Client: Which surface does the nanobody cover on this Campylobacter metallophosphoesterase?

Target: MSVYLCSDLHGDFKGFKRLLDKVAFKPNSNKIYILGDIIDRGKENIALLEYIMSLYESGCASVIKGNHELFLERYLRGELSSKQWSAWGGFGTFNELCKLSSHQKARIFDFVSTLPHFIELEAASKPCVLTHAGLMADFLVENNGKISVLKSLQKALNFDEFEFLISPDIHYMSHAELARLDKYLFVGHVPTFQLDINGQNYIIKNEFYTDLDSGSGYSGGRVCALRLDDMKEFYA

Starting binder: EVQLVESGGGLVQTGDSLRLSCAASGSDLEFVTSAWFRQAPGKQRELVARVSFDDDTKYADFAKVRFTISRDTAKQTVYLQMSSLRPEDTAVYYCAVLYDHRRYWGQGTQVTVSS

A model of the two together, with the target as the first chain:
């Protein structure tokens, strides 16, 4: 059973379908984890979300909450205006959502409001953690000279769900701090072209974490998948 | 380019109040998260308070009763109103915003609370 990771699809439904074709994804024997930000910026935000909900319901997909799923949730609660959401790329999603019935909106609300914020897995017999954005540097929990990834994520989440989902801090933590992490992380949220010295949109792997946001929803961006079994990268 | 300039620090007595200001440019505070952090000598920097783009506020436990974060988006300014100041509040106070996947910081303003 092959396990795939992807993130930050941002409404690129056609790209996601090409990606599944490229990896020859088999719903009965494969699993895909989507590290949030399914919607906003792209052309087919709600259609992609509903497709992923169907994969989730069939048992072949798991979804981690991203900040854009939080925006949708807060909009549906009446806690975020369409103007505020549009400032973060939500204009297209808002327009698509407005065409849905109350029943369809309720199903979407139930899905995004119950998403987990992080998931622990094993990769190559080592523990790893999947989350949307990563650690918050001011909320690290130390135990015996090491940083507990799970407790640090939980502490940050308990403080502020929104700050947790948008924190860029993992990308600016020192090598000495990162070397003390007790588990490897897979993240998205910050598109890799903003981190890469040459501005490229590839998965970034380092000794301590991997960033899977290959810039979908931005000009020149793409969707990607990582096969967790052997760390092979796929781009569409 | 995001720039943040703090002001309003100084030397005060225990029990006094003080209002810090942070003038922001290069971003629109209406659409970003703004925060105050502090760092006392020999200690790690710690969050004091933050205000999100939708005016939701969060406070560290030590700040919940005595401090108020606010902002004026027309003036592009973030405030920290501090009351009932104690010597342990002595620190450099930093304004920060989170914009386009980066945290931007001011140079800081010193607050010293004498007993």
């Amino acid at each position: 059973m092959s396990v795939y990771l992807c993130s930050d699809l941002h409404g690129d439904f056609k790209g996601f379908k090409r990606l599944l074709d490229k990896v020859a994804f088999k719903p009965n024997s494969n699993k895909i984890y989507i590290l949030g930000d399914i919607i906003d910026r792209g052309k087919e935000n709600i259609a992609l979300l509903e497709y992923i909900m169907s994969l989730y319901e069939s048992g072949c997909a798991s979804v981690i909450k991203g900040n854009h799923e939080l925006f949708l949730e807060r909009y549906l609660r009446g806690e975020l205006s369409s103007k505020q959401w549009s400032a973060w790329g939500g204009f297209g999603t808002f327009n698509e959502l407005c065409k849905l019935s109350s029943h369809q909106k309720a199903r979407i609300f139930d899905f995004v409001s119950t998403l987990p914020h992080f998931i622990e897995l094993e990769a190559a017999s080592k523990p790893c953690v999947l989350t949307h954005a990563g650690l918050m540097a001011d909320f690290l929990v130390e135990n015996n000279g090491k940083i507990s990834v799970l407790k640090s994520l939980q502490k940050a989440l308990n403080f502020d769900e929104f700050e947790f989902l948008i924190s860029p801090d993992i990308h600016y933590m020192s090598h000495a701090e990162l070397a003390r992490l007790d588990k490897y992380l897979f993240v998205g949220h910050v598109p890799t072209f903003q981190l890469d010295i040459n501005g490229q949109n590839y998965i970034i792997k380092n000794e301590f974490y991997t960033d899977l946001d290959s810039g979908s929803g931005y000009s020149g961006g793409r969707v990607c998948a990582l096969r967790l079994d052997d760390m092979k990268e796929f781009y569409a | 380019e995001v720039q943040l300039v703090e002001s309003g620090g100084g030397l005060v007595q225990t029990g006094d109040s003080l209002r810090l200001s942070c003038a922001a440019s290069g971003s629109d505070l209406e659409f970003v998260t703004s925060a105050w952090f502090r760092q006392a000598p020999g200690k790690q920097r710690e969050l004091v308070a933050r205000v999100s783009f939708d005016d939701d506020t969060k406070y560290a436990d030590f700040a919940k009763v005595r401090f108020t974060i606010s902002r004026d988006t027309a003036k592009q300014t973030v405030y920290l109103q501090m009351s009932s100041l104690r010597p342990e509040d002595t620190a450099v106070y930093y304004c920060a915003v989170l914009y386009d996947h980066r945290r931007y910081w001011g140079q800081g303003t010193q607050v010293t609370v004498s007993s």

Consultant: A patch of helices and loops mixing exposed hydrophobic side chains with charged ones, many acidic. The structures, and the binding outcomes judged from them, are computed rather than measured. Numbering runs sequentially along each chain, without an antibody scheme.

Client: Call the best design so far the template. Binder T33 grazes target F162, E163 and I166, while D54 in CDR2 salt-bridges target R74. Can T33→V/D54→N out-bind the start?

Consultant: No, it is predicted to fall short. V33 rests against F162, but neutral N54 loses the bridge, and binder E30 and D100 lose polar contacts too. This step cannot apportion blame between the mutations.

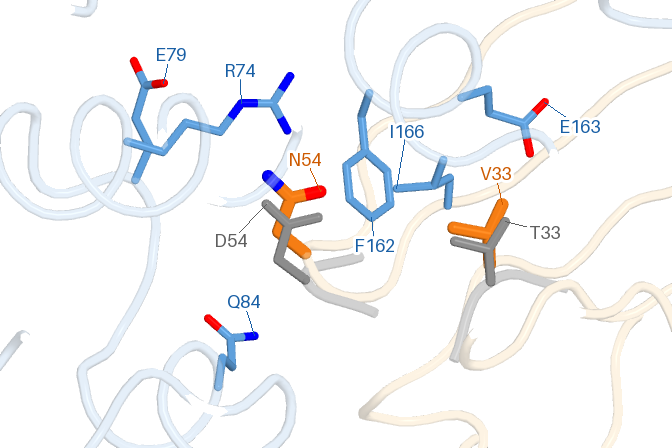
T33→V/D54→N, with old side chains gray, new ones orange, and target R74, E79, Q84, F162, E163 and I166 blue. Throughout, dashed lines are the polar contacts of just the one model drawn; the description keeps to bonds found in a majority of the models.

Client: In CDR2, R50 pairs with target D160 and E163; in CDR3, L98 contacts target I166 and P168. Is R50→W/L98→I affinity-enhancing, reducing or neutral?

Consultant: Enhancing, by prediction, so both mutations enter the template. W50 lies across target F159, D160 and E163, and I98 keeps leucine's partners. Binder K58 gains a salt bridge to D160, though D54 and R103 each lose one. The broad ring may cover this patch better, but neither mutation is tested alone.

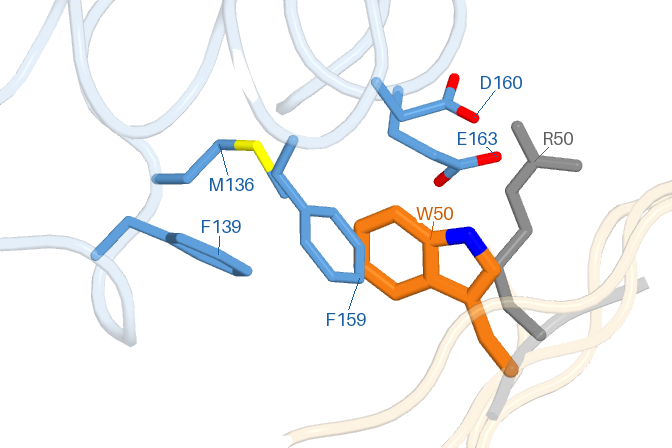
R50→W beside target M136, F139, F159, D160 and E163.

Client: S52 in CDR2 has no lasting target contact. Say we introduce S52→G: gain, loss or no real change?

Consultant: A predicted gain, and it is carried forward. Glycine makes no lasting contact either, but binder T33 now settles against target F162. Removing the side chain may let the neighbouring loops sit closer.

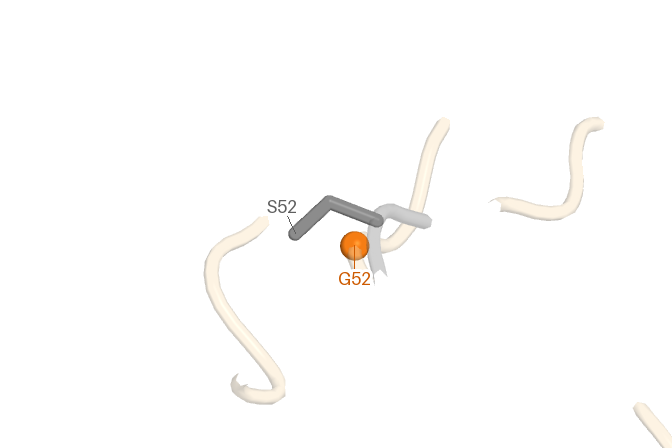
S52→G, with no target residue near enough to draw.

Client: Binder W50 covers target F159, D160 and E163, hydrogen-bonding to the last. Does W50→S diminish binding?

Consultant: Yes, modelled binding is diminished, so W50 stays. Serine only brushes F159 and E163, and binder K58 loses its hydrogen bond to the F159 backbone. Serine is probably too small to fill this space.

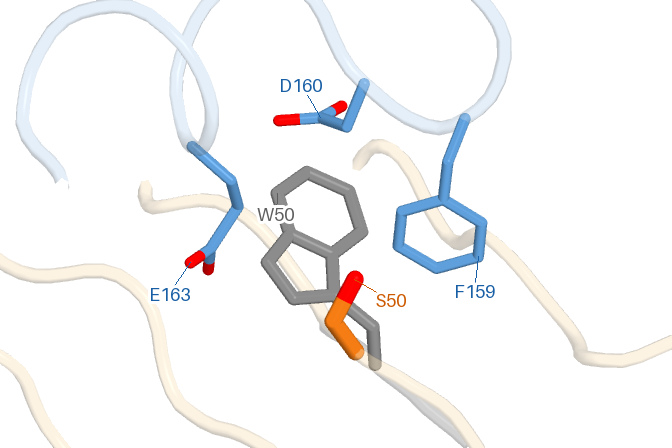
W50→S with target F159, D160 and E163.

Client: D100 in CDR3 hydrogen-bonds to target Q194. Is the D100→N variant a stronger binder?

Consultant: No, it is expected to bind about as well, and the template stands. Asparagine hardly reaches Q194, suggesting that neither this bond nor the charge contributes much.

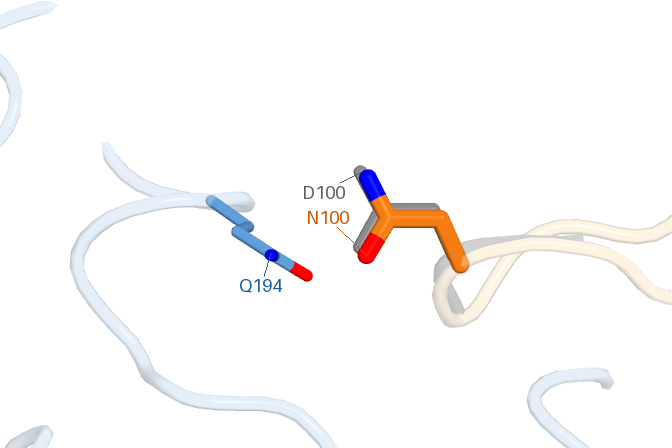
D100→N near target Q194.

Client: In CDR1, E30 salt-bridges target K83, while F31 lies against target K83, Q84 and A87 and has a backbone hydrogen bond to W88. Can E30→Q/F31→Q out-bind the template?

Consultant: No, the prediction is a tie, and neither is kept. Q30 skims Q84 and Q31 hydrogen-bonds to it. The new bond may offset the lost contacts, or those may matter little.

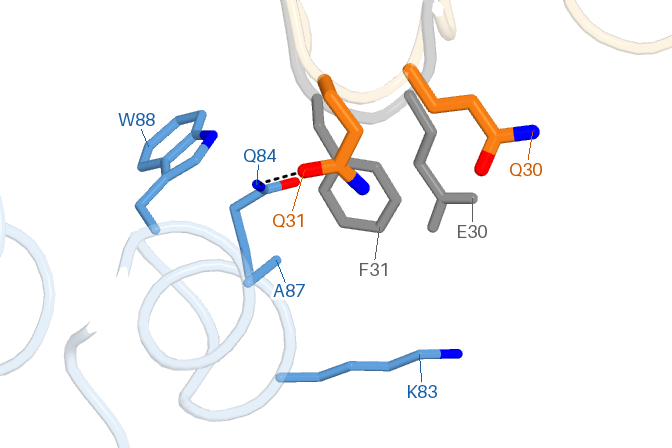
E30→Q/F31→Q with target K83, Q84, A87 and W88.

Client: F53 in CDR2 nestles among target L80, Q84, W88 and F162. How would you categorise F53→G?

Consultant: Strongly affinity-reducing in the predictions, so it is dropped. Glycine just grazes Q84, while binder W50 and K58 lose contacts with target F159. Emptying this largely hydrophobic site apparently unsettles the neighbours too.

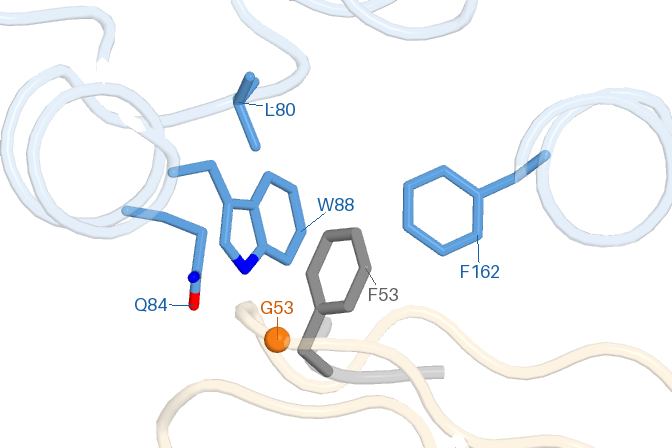
F53→G with target L80, Q84, W88 and F162.

Client: R103 in CDR3 forms a salt bridge with target D169. With R103→N, is there a gain, a loss or no real change?

Consultant: A large predicted loss, so R103 stays. The variant cannot be placed reliably on the target, leaving no contacts to interpret. Asparagine presumably lacks the reach and charge to pair with D169.

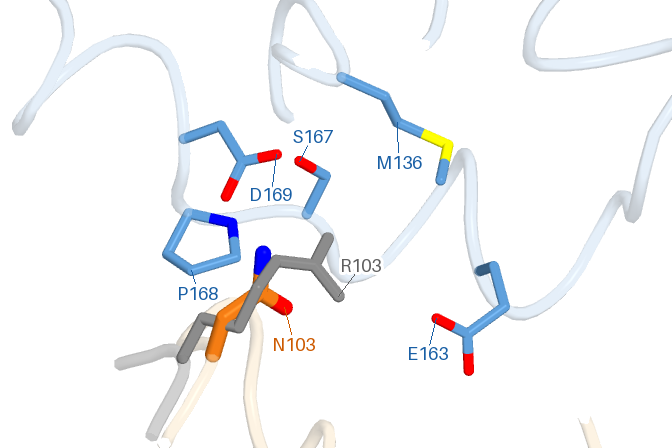
R103→N, overlaid on the template's pose, with target M136, E163, S167, P168 and D169.

Client: T33 in CDR1 now contacts target F162 and hydrogen-bonds to E163. Is binding diminished by T33→V alone?

Consultant: Yes, predicted binding falls sharply, and threonine remains. Valine is similar in size and still meets F162, but has no hydroxyl to offer E163. That points to the hydrogen bond, since covering a carboxylate without giving it a partner is costly.

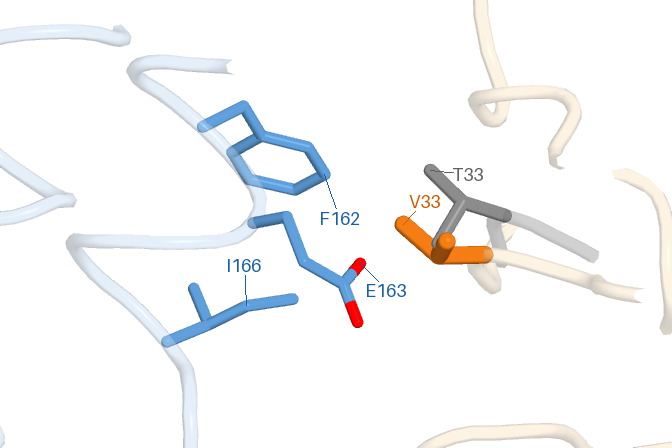
T33→V with target F162, E163 and I166.

Client: Returning to binder R103 and its bridge to target D169, does R103→W make a stronger binder?

Consultant: No, a far weaker one as modelled, so it is set aside. Tryptophan leans on target P168 and hydrogen-bonds to D169, but the binder shifts, and its T33, F37 and W50 each lose a packing contact. A neutral hydrogen bond seems a poor substitute for the charge pair.

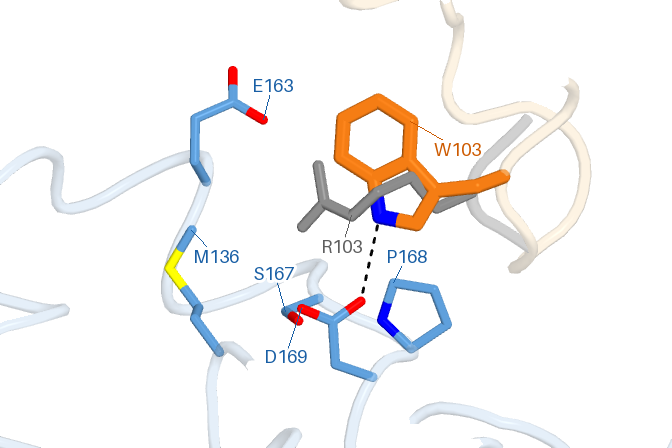
R103→W with target M136, E163, S167, P168 and D169.

Client: Can R103→P, replacing that same bridging arginine, out-bind the template?

Consultant: No, it is predicted to fall far short, with no dependable binding pose, so the template holds. Proline cannot form the bridge and may also distort the backbone.

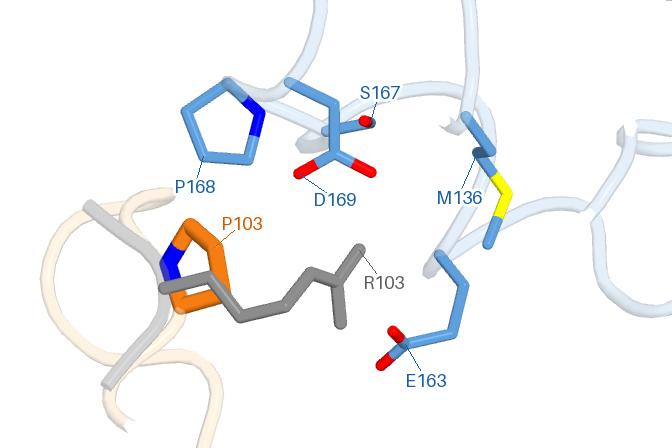
R103→P, overlaid on the template's pose, with target M136, E163, S167, P168 and D169.

Client: Binder W50 spans target F159, D160 and E163, whereas Y99 in CDR3 has no consistent partner. Which category fits W50→R/Y99→K?

Consultant: Affinity-reducing, as computed, and neither is adopted. K99 finds no partner either. R50 bridges to D160 but approaches the like-charged target R74, and binder K58 loses its bonds to F159 and D160. Together with the serine result, this suggests tryptophan suits the site, although K99 could share the blame.

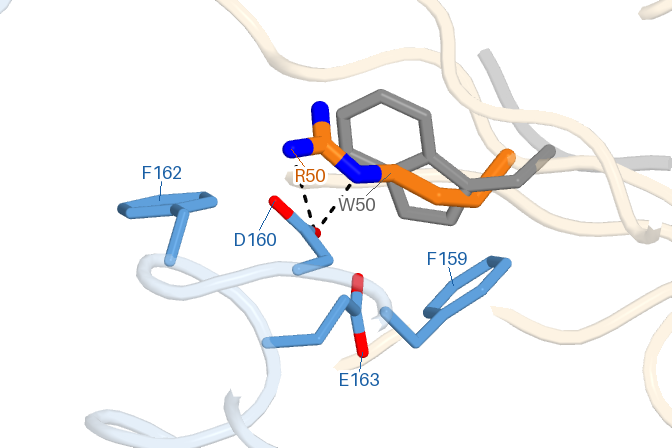
W50→R with target F159, D160, F162 and E163.

Client: Binder F53 touches target L80, Q84, W88 and F162. Suppose we make F53→L: gain, loss or no real change?

Consultant: A gain in predicted binding, and L53 joins the template. Leucine keeps only the W88 contact, so the contacts don't explain the improvement. Given glycine's result, the site seems to want hydrophobic bulk, with leucine perhaps fitting more easily than a ring.

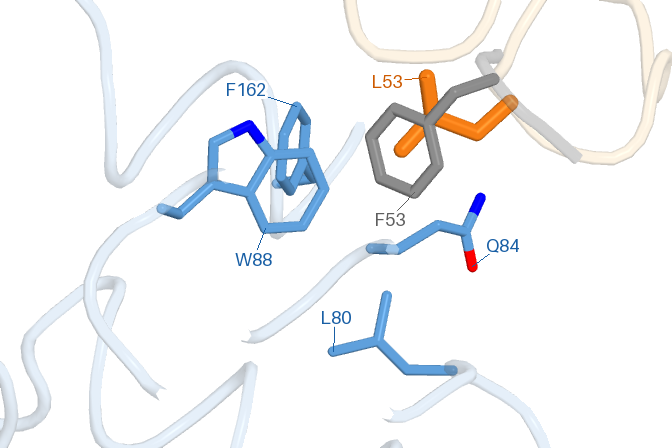
F53→L with target L80, Q84, W88 and F162.

Client: F31 in CDR1 lies along target K83, Q84 and A87, with its backbone bond to W88. Does F31→L diminish binding?

Consultant: No, predicted binding is about the same, and F31 stays. Leucine retains only the A87 contact, and binder E30 loses its bridge to K83. As with the glutamines, this edge appears tolerant.

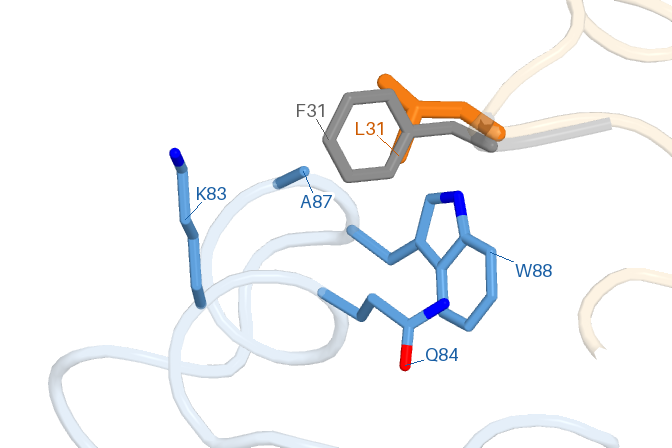
F31→L with target K83, Q84, A87 and W88.

Client: H101 in CDR3 sits against target H189, V190, P191 and Q194, hydrogen-bonding to Q194 and the H189 backbone. Is the H101→T variant stronger?

Consultant: No, it is predicted to be weaker, so histidine stays. Threonine keeps the V190 contact and Q194 bond but loses H189 and P191. It is probably too short to span this stretch as the ring does.

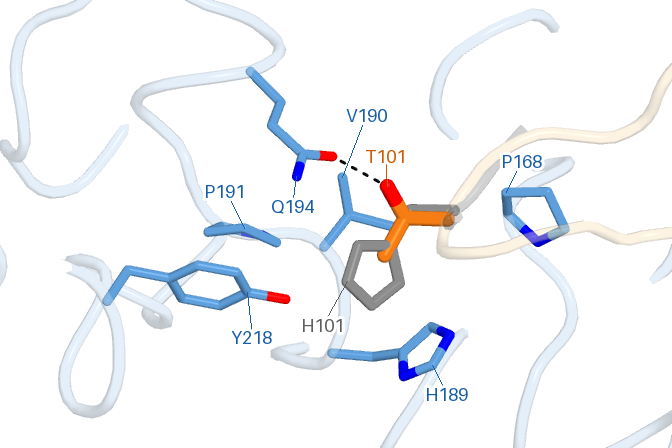
H101→T with target P168, H189, V190, P191, Q194 and Y218.

Client: Which design comes out best overall?

Consultant: The one carrying R50→W/S52→G/F53→L/L98→I. It is predicted to bind far better than the start, with a confidently modelled interface.

Final binder: EVQLVESGGGLVQTGDSLRLSCAASGSDLEFVTSAWFRQAPGKQRELVAWVGLDDDTKYADFAKVRFTISRDTAKQTVYLQMSSLRPEDTAVYYCAVIYDHRRYWGQGTQVTVSS

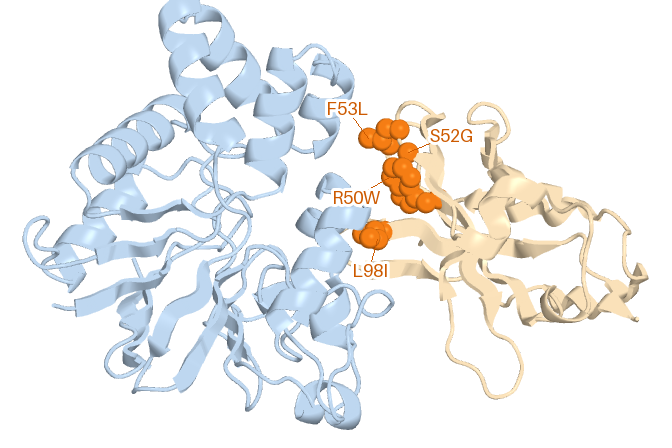
The final complex, with the target pale blue, the binder pale orange and the side chains changed from the start as orange spheres.

Client: What does this target want from a binder?

Consultant: The predictions favor hydrophobic cover combined with well-placed partners for its acids. For cover, they favor a broad aromatic at binder position 50 over target F159, D160 and E163, and leucine at 53 against target W88, with glycine beside it at 52. Binder I98 meets target I166 and P168, though its separate benefit is untested.

Among polar residues, they favor binder R103 paired with target D169, the T33 hydroxyl bonded to target E163, and the H101 ring reaching target H189 and Q194. Binder K58 adds a bridge to target D160, and framework F37, R45 and L47 meet target D138 or F159, but no step varies these.

Binder positions 30, 31 and 100 tolerate the substitutions tried. The changes to avoid, by these predictions, are replacing R103, removing the hydroxyl at 33, stripping 53 to glycine, and putting small side chains at 50 or 101.